# A minibinder against a fungal But2 C-terminal domain protein

## The starting design and its interface

The target was a ubiquitin 3 binding protein But2 C-terminal domain-containing protein from Sordariomycetes, possibly a single domain of it. Every structure and effect reported here rests on computed predictions, not on measurement.

Target sequence: MAEPVKVPGHNNATYGPVPKKDQLLHVEFVEMAPSPVPVDQIFFLYLRGVMPPSDKDLGTAKLSITLSVVLPDGQHEDPKTYTVPLCTTAFGDAAHLSIRNATGAYVDHLGGGTNDILVDCAIPSVFLQTGTWTFETVASLDDGTCLFAMSLTQWLEGRLNH

Starting binder sequence: MTREERIKIIDKFIAEVKAEGKEKISKEDLKEIFRTALDKVGDDKKYLYNLVYIYIRAGLADLPIEDGVDLEDVSEEVEKEL

This is the structural model for those sequences.
Amino acid sequence: MAEPVKVPGHNNATYGPVPKKDQLLHVEFVEMAPSPVPVDQIFFLYLRGVMPPSDKDLGTAKLSITLSVVLPDGQHEDPKTYTVPLCTTAFGDAAHLSIRNATGAYVDHLGGGTNDILVDCAIPSVFLQTGTWTFETVASLDDGTCLFAMSLTQWLEGRLNH
Amino acid sequence: MTREERIKIIDKFIAEVKAEGKEKISKEDLKEIFRTALDKVGDDKKYLYNLVYIYIRAGLADLPIEDGVDLEDVSEEVEKEL
């Protein structure tokens, strides 16, 4: 079995489930603030990645987040997957995703060369069961090309069913 | 002050720092950059700390930092002053 490969930077993420060699975006680092991720408090993610020269339509990029949990008694719940466009956007006041290019300008979509992806959001504990949560994040294009994929596993204390 | 206004303030401040043209950013420079950004964005320093850290990190990612100096360690030192 292959050992998980740590994503560079201040984070507790590992590459996968897509093998690192099959990911088109070359992740330079991921920074998380704070780390570990809290509940009920805004946290920030900063990914810097370098897109090699490509003919692919980067405007089709989407981000799929699969959430799963192992409860304290060892029970598993079925994973849930949420998919959104990978573009500069806000989800009300609760979450924001921004993309910056190599010049530091904010742009709508990923482009060639250096990209900075900046995310801020909060996880309301009222929607969580307490347990060991895994967040699998896969960015991909409509043709199935994987841009990046990584997994974060962390204990979170929730208030659902309290 | 809104989230967008704070980010614009930090981005403008980092542009000014880059315009100074320093060959390397020292530990003392980083502390002052962090303190100044915190002061510019508001009074709730504990709440704002991580926003400031991330946007300073993003803004300074391409600049040379003095050998042996870690931006995260410096930011923790400044946080202790709050």

The 82-residue binder laid helix 3 across the target's strands. Its Tyr47, Asn50, Leu51, Tyr53, Ile54 and Ala58 covered a patch formed by target Ala33, Ile42, Phe44 and Tyr46. Around this, binder Arg3, Asp11, Arg57 and Asp62 formed salt bridges with target Asp120, Arg100, Glu31 and Arg48, respectively, while binder Glu72 met target His10. Each step changed the baseline, meaning the best design up to that point.

## The periphery and helix 3

Step 1 combined Ile25Leu, in a loop, with Glu79Arg, in helix 4. Neither original residue touched the target consistently. The pair tended to improve predicted binding and entered the baseline. The new residues made no lasting contact either, so the interface did not explain the gain.

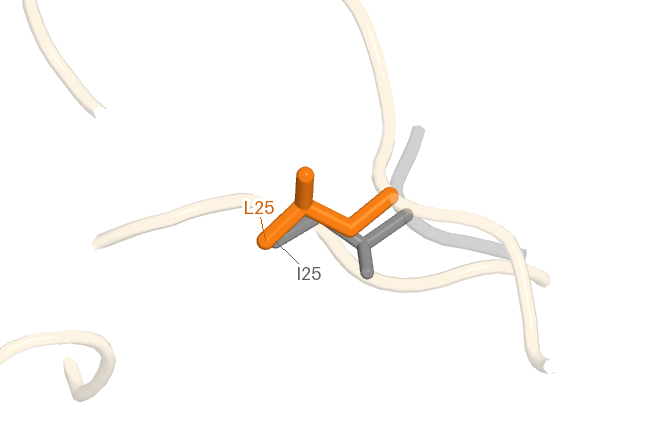
Ile25Leu, with no target residue near enough to draw; close-ups show old side chains in gray, new ones in orange and target residues in blue. In every panel, a dashed line is a polar contact in that particular model; a bond that most other predictions lack is treated as absent in the text.

Step 2 introduced Leu51Phe, Gly59Arg and Glu72Ser. Leu51 had rested on target Phe44, Gly59 had grazed target Arg100, and Glu72 had hydrogen-bonded to target His10. The predicted effect on binding was strongly detrimental. Phe51 and Ser72 kept their partners, but Arg59, although it hydrogen-bonded to target Tyr106, brought a positive charge against target Arg100. Binder Arg3 and Asp11 lost their hydrogen bonds. Charge repulsion was a plausible but untested cause.

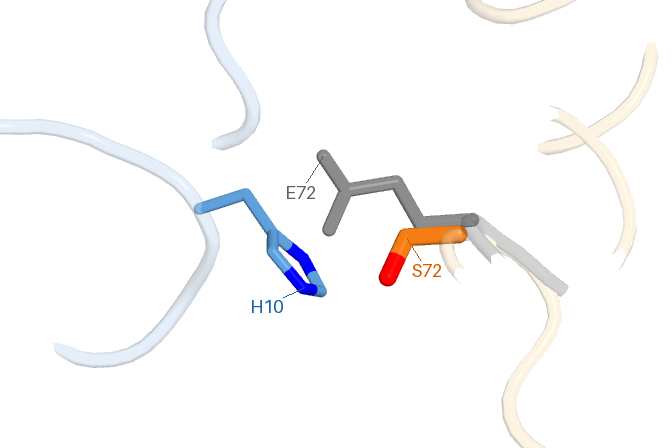
Glu72Ser beside target His10.

Step 3 paired Ile54Val with Ala58Phe in helix 3. Ile54 had lain against target Ala33, Phe44 and Tyr46, and Ala58 against that same tyrosine. Per the model, the pair probably impaired recognition severely. No reliable placement of the binder emerged. Valine may have underfilled the central patch, or phenylalanine may have overcrowded a space suited to alanine.

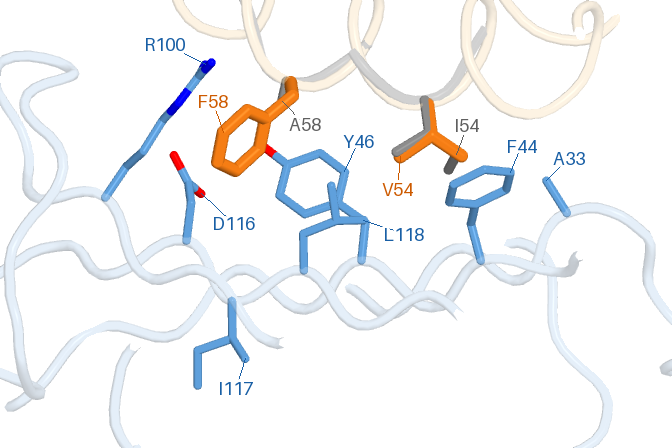
Ile54Val and Ala58Phe with nearby target residues, including Ala33, Phe44, Tyr46 and Leu118.

## Helix 1 and the rim

Step 4 made Arg3Phe, Leu51Ile and Glu72Asp. Besides pairing with target Asp120, Arg3 had hydrogen-bonded to target His96; Leu51 and Glu72 had contacted target Phe44 and His10. Carrying these changes, the binder was expected to attach far less firmly. Its position on the target was too uncertain to assign contacts. Phenylalanine cannot supply arginine's charge or hydrogen bonds, which may have mattered, though the other changes could also have contributed.

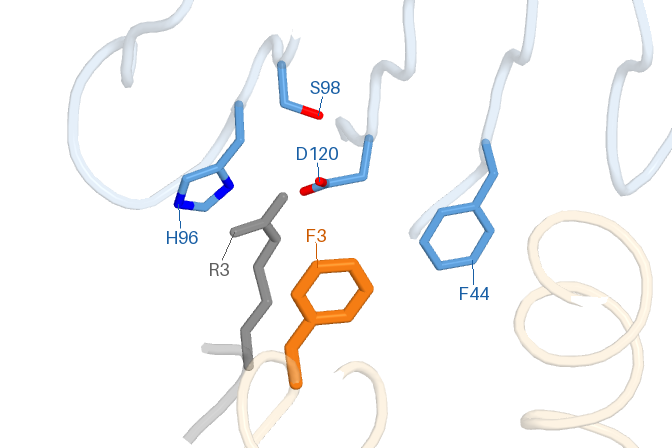
Arg3Phe near target Phe44, His96, Ser98 and Asp120.

Step 5 combined Ile7Phe, Ala58Ile and Glu72Tyr, replacing residues that had brushed target Tyr106, rested on target Tyr46 and bonded to target His10, respectively. This binder fell far below the baseline in predicted binding. Ile58 still met target Tyr46, and Tyr72 lay against target His10 while hydrogen-bonding to the backbone of target Ser35. Phe7 only skimmed target Arg100, but binder Asp11 lost its salt bridge to that residue and Arg3 left target His96. Added bulk at 7 or 58 may have displaced helix 1.

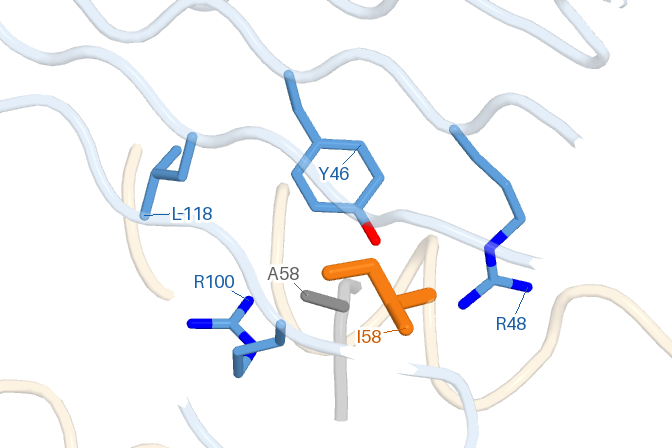
Ala58Ile among target Tyr46, Arg48, Arg100 and Leu118.

Step 6 made Arg3Glu and Asp11Leu, at the helix 1 residues paired with target Asp120 and Arg100. The computed effect on binding was strongly negative, and the model found no dependable arrangement of the complex. Glutamate would face a like charge and leucine could not form a salt bridge, suggesting that at least one of the original pairings mattered.

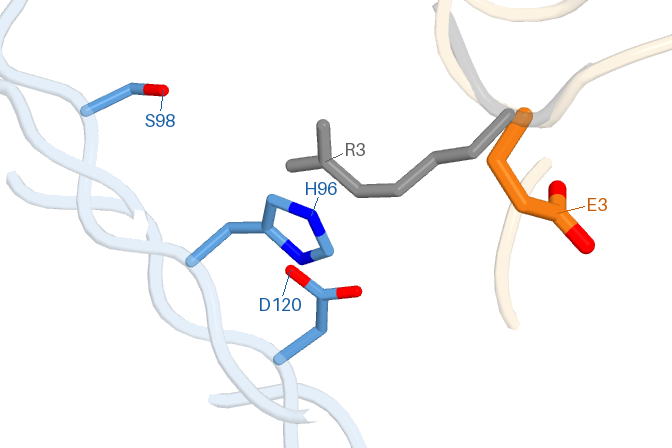
Arg3Glu near target His96, Ser98 and Asp120, with the variant laid onto the earlier design's pose.

Step 7 changed Phe13, a helix 1 residue without persistent target contact, to valine. Phe13Val tended to strengthen predicted binding and was carried forward. Val13 also stayed clear of the target, so any benefit was presumably indirect, perhaps through the binder's own packing.

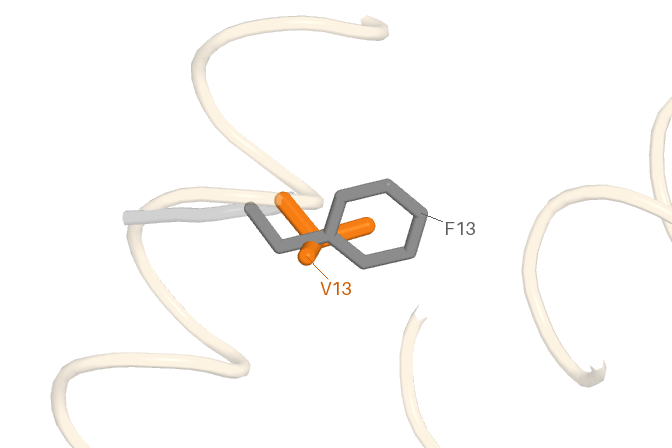
Phe13Val, with no target residue close enough to show.

## The face of helix 3

Step 8 was Leu51Ala alone, shortening a side chain that lay on target Phe44. Its predicted effect on binding was detrimental. Ala51 still reached the ring, but a methyl group probably buried less of it than leucine had.

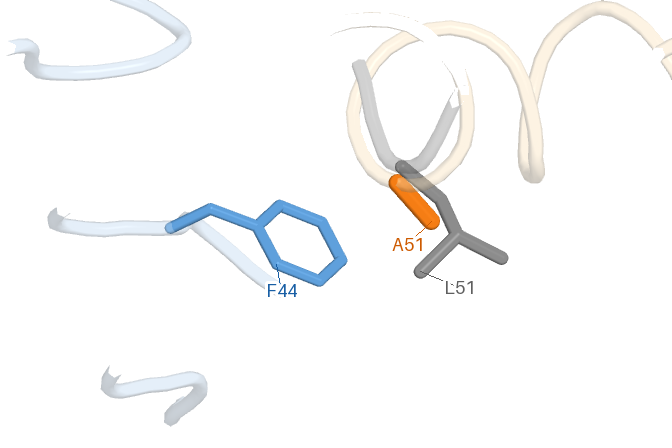
Leu51Ala against target Phe44.

Step 9 was Arg57Phe. In this baseline, Arg57 lay along target Phe29, Glu31 and Tyr46 and formed a salt bridge with the glutamate. Per the model, the change probably impaired recognition greatly. Phe57 touched the same residues without the salt bridge. Arginine likely suited this mixed site because it can lie against aromatic rings while offering a positive charge to the neighboring acid.

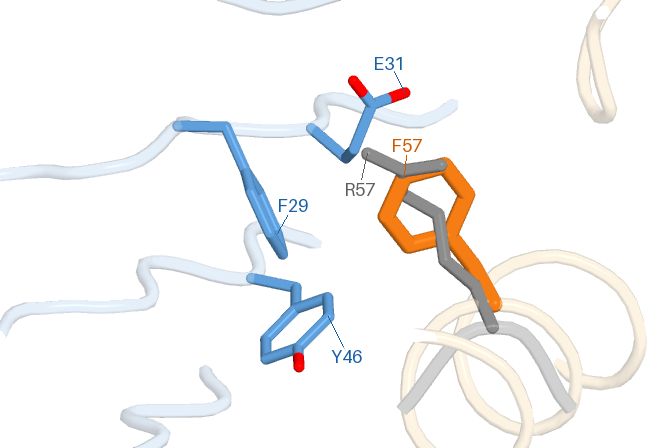
Arg57Phe beside target Phe29, Glu31 and Tyr46.

Step 10, Asn50Gln, lengthened an amide side chain that sat on target Ala33 and Phe44. With it, the binder was expected to attach less firmly. Gln50 kept those contacts and added target Pro34, while binder Arg57 lost touch with target Phe29. The extra length may have nudged the helix out of its preferred position.

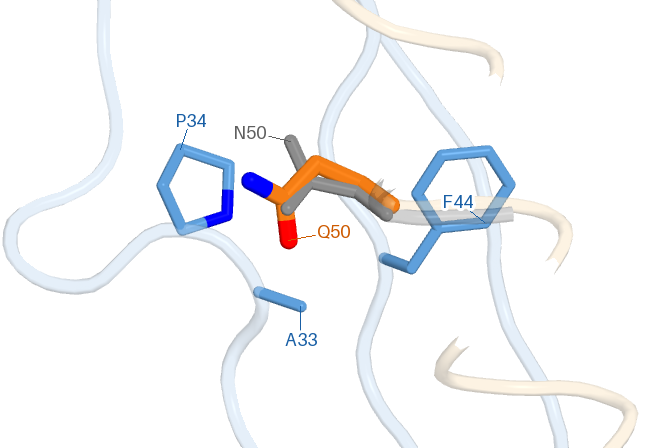
Asn50Gln near target Ala33, Pro34 and Phe44.

## Around target Glu31 and His10

Step 11 combined Tyr53Phe, Leu71Met and Glu72Tyr. Tyr53 had hydrogen-bonded to target Glu31 and touched target Ala33, and Leu71 had made no regular contact. Glu72 had bonded to target His10 but also lay near the like charge of target Glu31. The variant outperformed the baseline in predicted binding and replaced it.

Phe53 now rested against target Glu31, Tyr72 lay on target His10 without a hydrogen bond, and Met71 remained off the interface. Relief of charge repulsion may have helped, but no change was isolated, and Glu72Tyr had also been part of the unfavorable step 5.

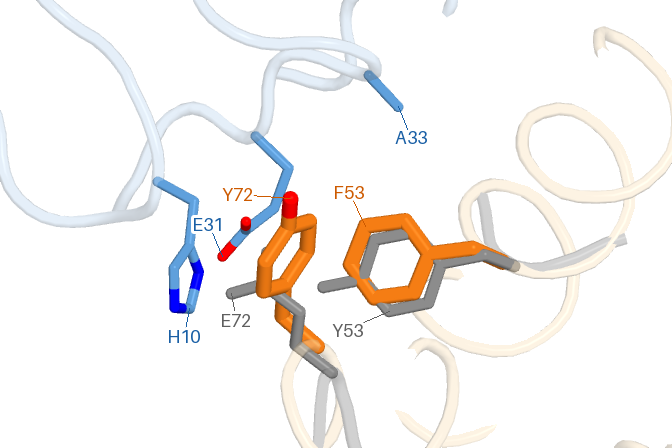
Tyr53Phe and Glu72Tyr with target His10, Glu31 and Ala33.

## The central patch and its borders

Step 12 made Leu51Tyr, Arg57Lys and Asp62Glu. Leu51 had covered target Phe44, while Arg57 and Asp62 had paired with target Glu31 and Arg48. The predicted effect on binding was strongly negative. Tyr51 stayed on target Phe44 and Lys57 kept the salt bridge, but Glu62 lost its partner and merely grazed target Ala102. Binder Tyr47, Ile54 and Tyr55 also shed contacts. Preserving charge was evidently insufficient, perhaps because side-chain length and shape mattered too.

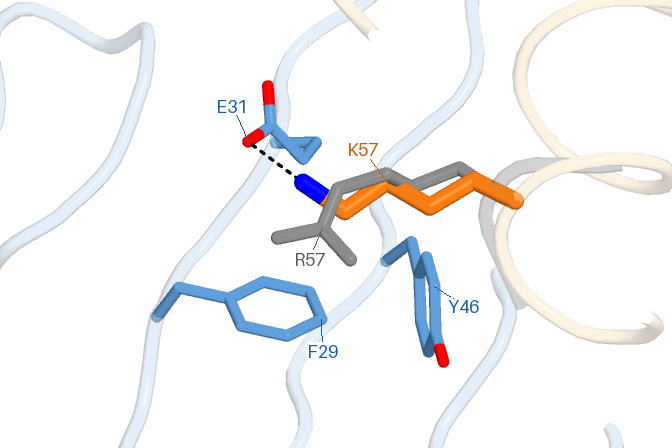
Arg57Lys beside target Phe29, Glu31 and Tyr46.

Step 13 combined Arg3Ala, Leu51Lys and Asp70Glu. Arg3 had engaged target His96 and Asp120, Leu51 had covered target Phe44, and the loop residue Asp70 had hydrogen-bonded to target His10. Together, the changes tended to weaken predicted binding sharply. Ala3 and Glu70 made no lasting contact, and Lys51 placed a charged side chain on the hydrophobic ring. Any of these could have been costly.

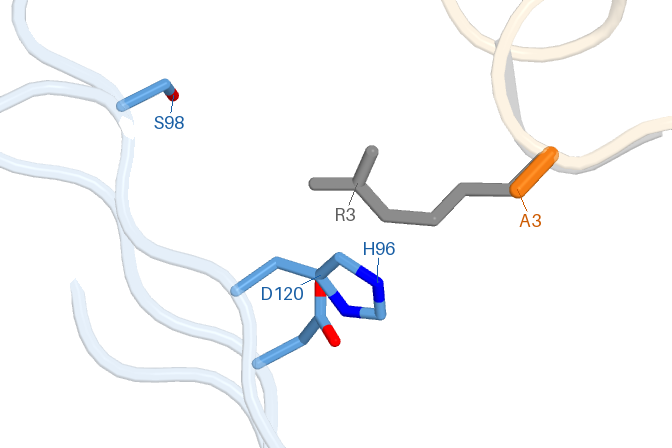
Arg3Ala near target His96, Ser98 and Asp120.

Step 14 paired Leu51Ala with Ala58Val, at the positions facing target Phe44 and Tyr46. The computed effect on binding was detrimental. Ala51 kept its contact, and Val58 additionally reached target Arg100 and Leu118, but binder Tyr47 left target Phe44, and Phe53 and Ile54 left target Glu31. Since Leu51Ala alone had been unfavorable, valine could not be blamed separately.

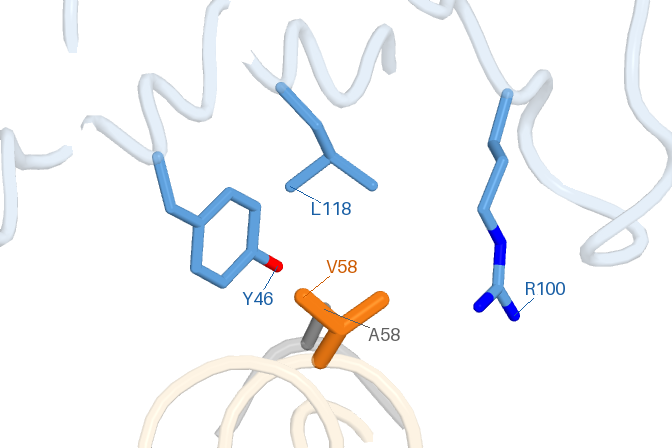
Ala58Val among target Tyr46, Arg100 and Leu118.

Step 15 was Tyr47Leu, replacing a ring that lay on target Ile42 and Phe44. Per the model, it probably left recognition about the same, and the baseline was kept. Leu47 made no consistent contact, binder Phe53 left target Glu31, and the Arg57 salt bridge disappeared. The contacts did not explain this tolerance, which cautioned against attributing step 9 to the salt bridge alone.

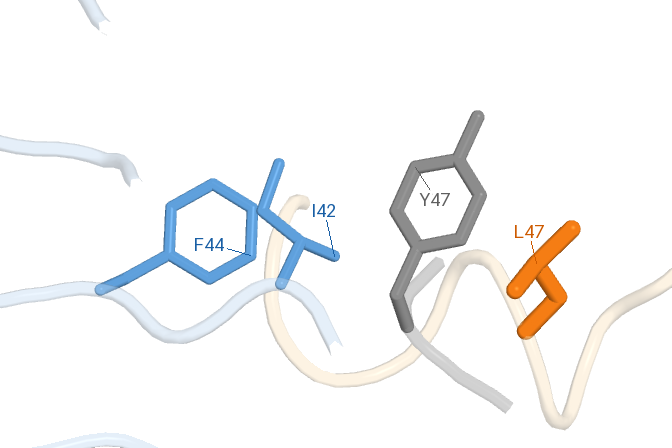
Tyr47Leu near target Ile42 and Phe44.

## What the predictions favored

The best design came from step 11 and carried Phe13Val, Ile25Leu, Tyr53Phe, Leu71Met, Glu72Tyr and Glu79Arg. Its predicted binding far exceeded that of the start, and its interface was modelled with confidence.

Final binder sequence: MTREERIKIIDKVIAEVKAEGKEKLSKEDLKEIFRTALDKVGDDKKYLYNLVFIYIRAGLADLPIEDGVDMYDVSEEVRKEL

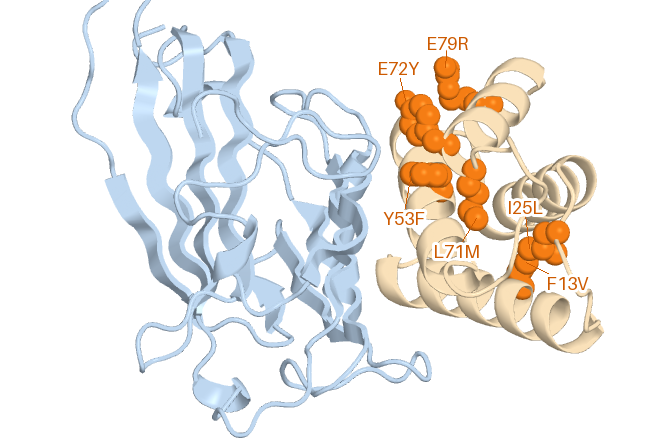
The final complex, with the target in pale blue, the binder in pale orange and side chains differing from the start as orange spheres.

The predictions favored a closely fitted helix 3 over target Ala33, Phe44 and Tyr46, with a short amide at binder position 50, leucine at 51, isoleucine at 54 and alanine at 58. Arg57 suited the junction of target Phe29, Glu31 and Tyr46. Single changes supported the choices at 50, 51 and 57, whereas position 47 tolerated leucine.

At the rim, combined changes supported keeping binder Arg3, Asp11 and Asp62 opposite target Asp120, Arg100 and Arg48. The best design also placed Phe53 against target Glu31, and Asp70 and Tyr72 against target His10. Positions outside the interface offered gains as well. The predictions argued against shrinking Leu51, lengthening Asn50 or making position 57 aromatic and, less directly, against enlarging Ala58, removing the rim's charge pairs or placing a positive charge beside target Arg100.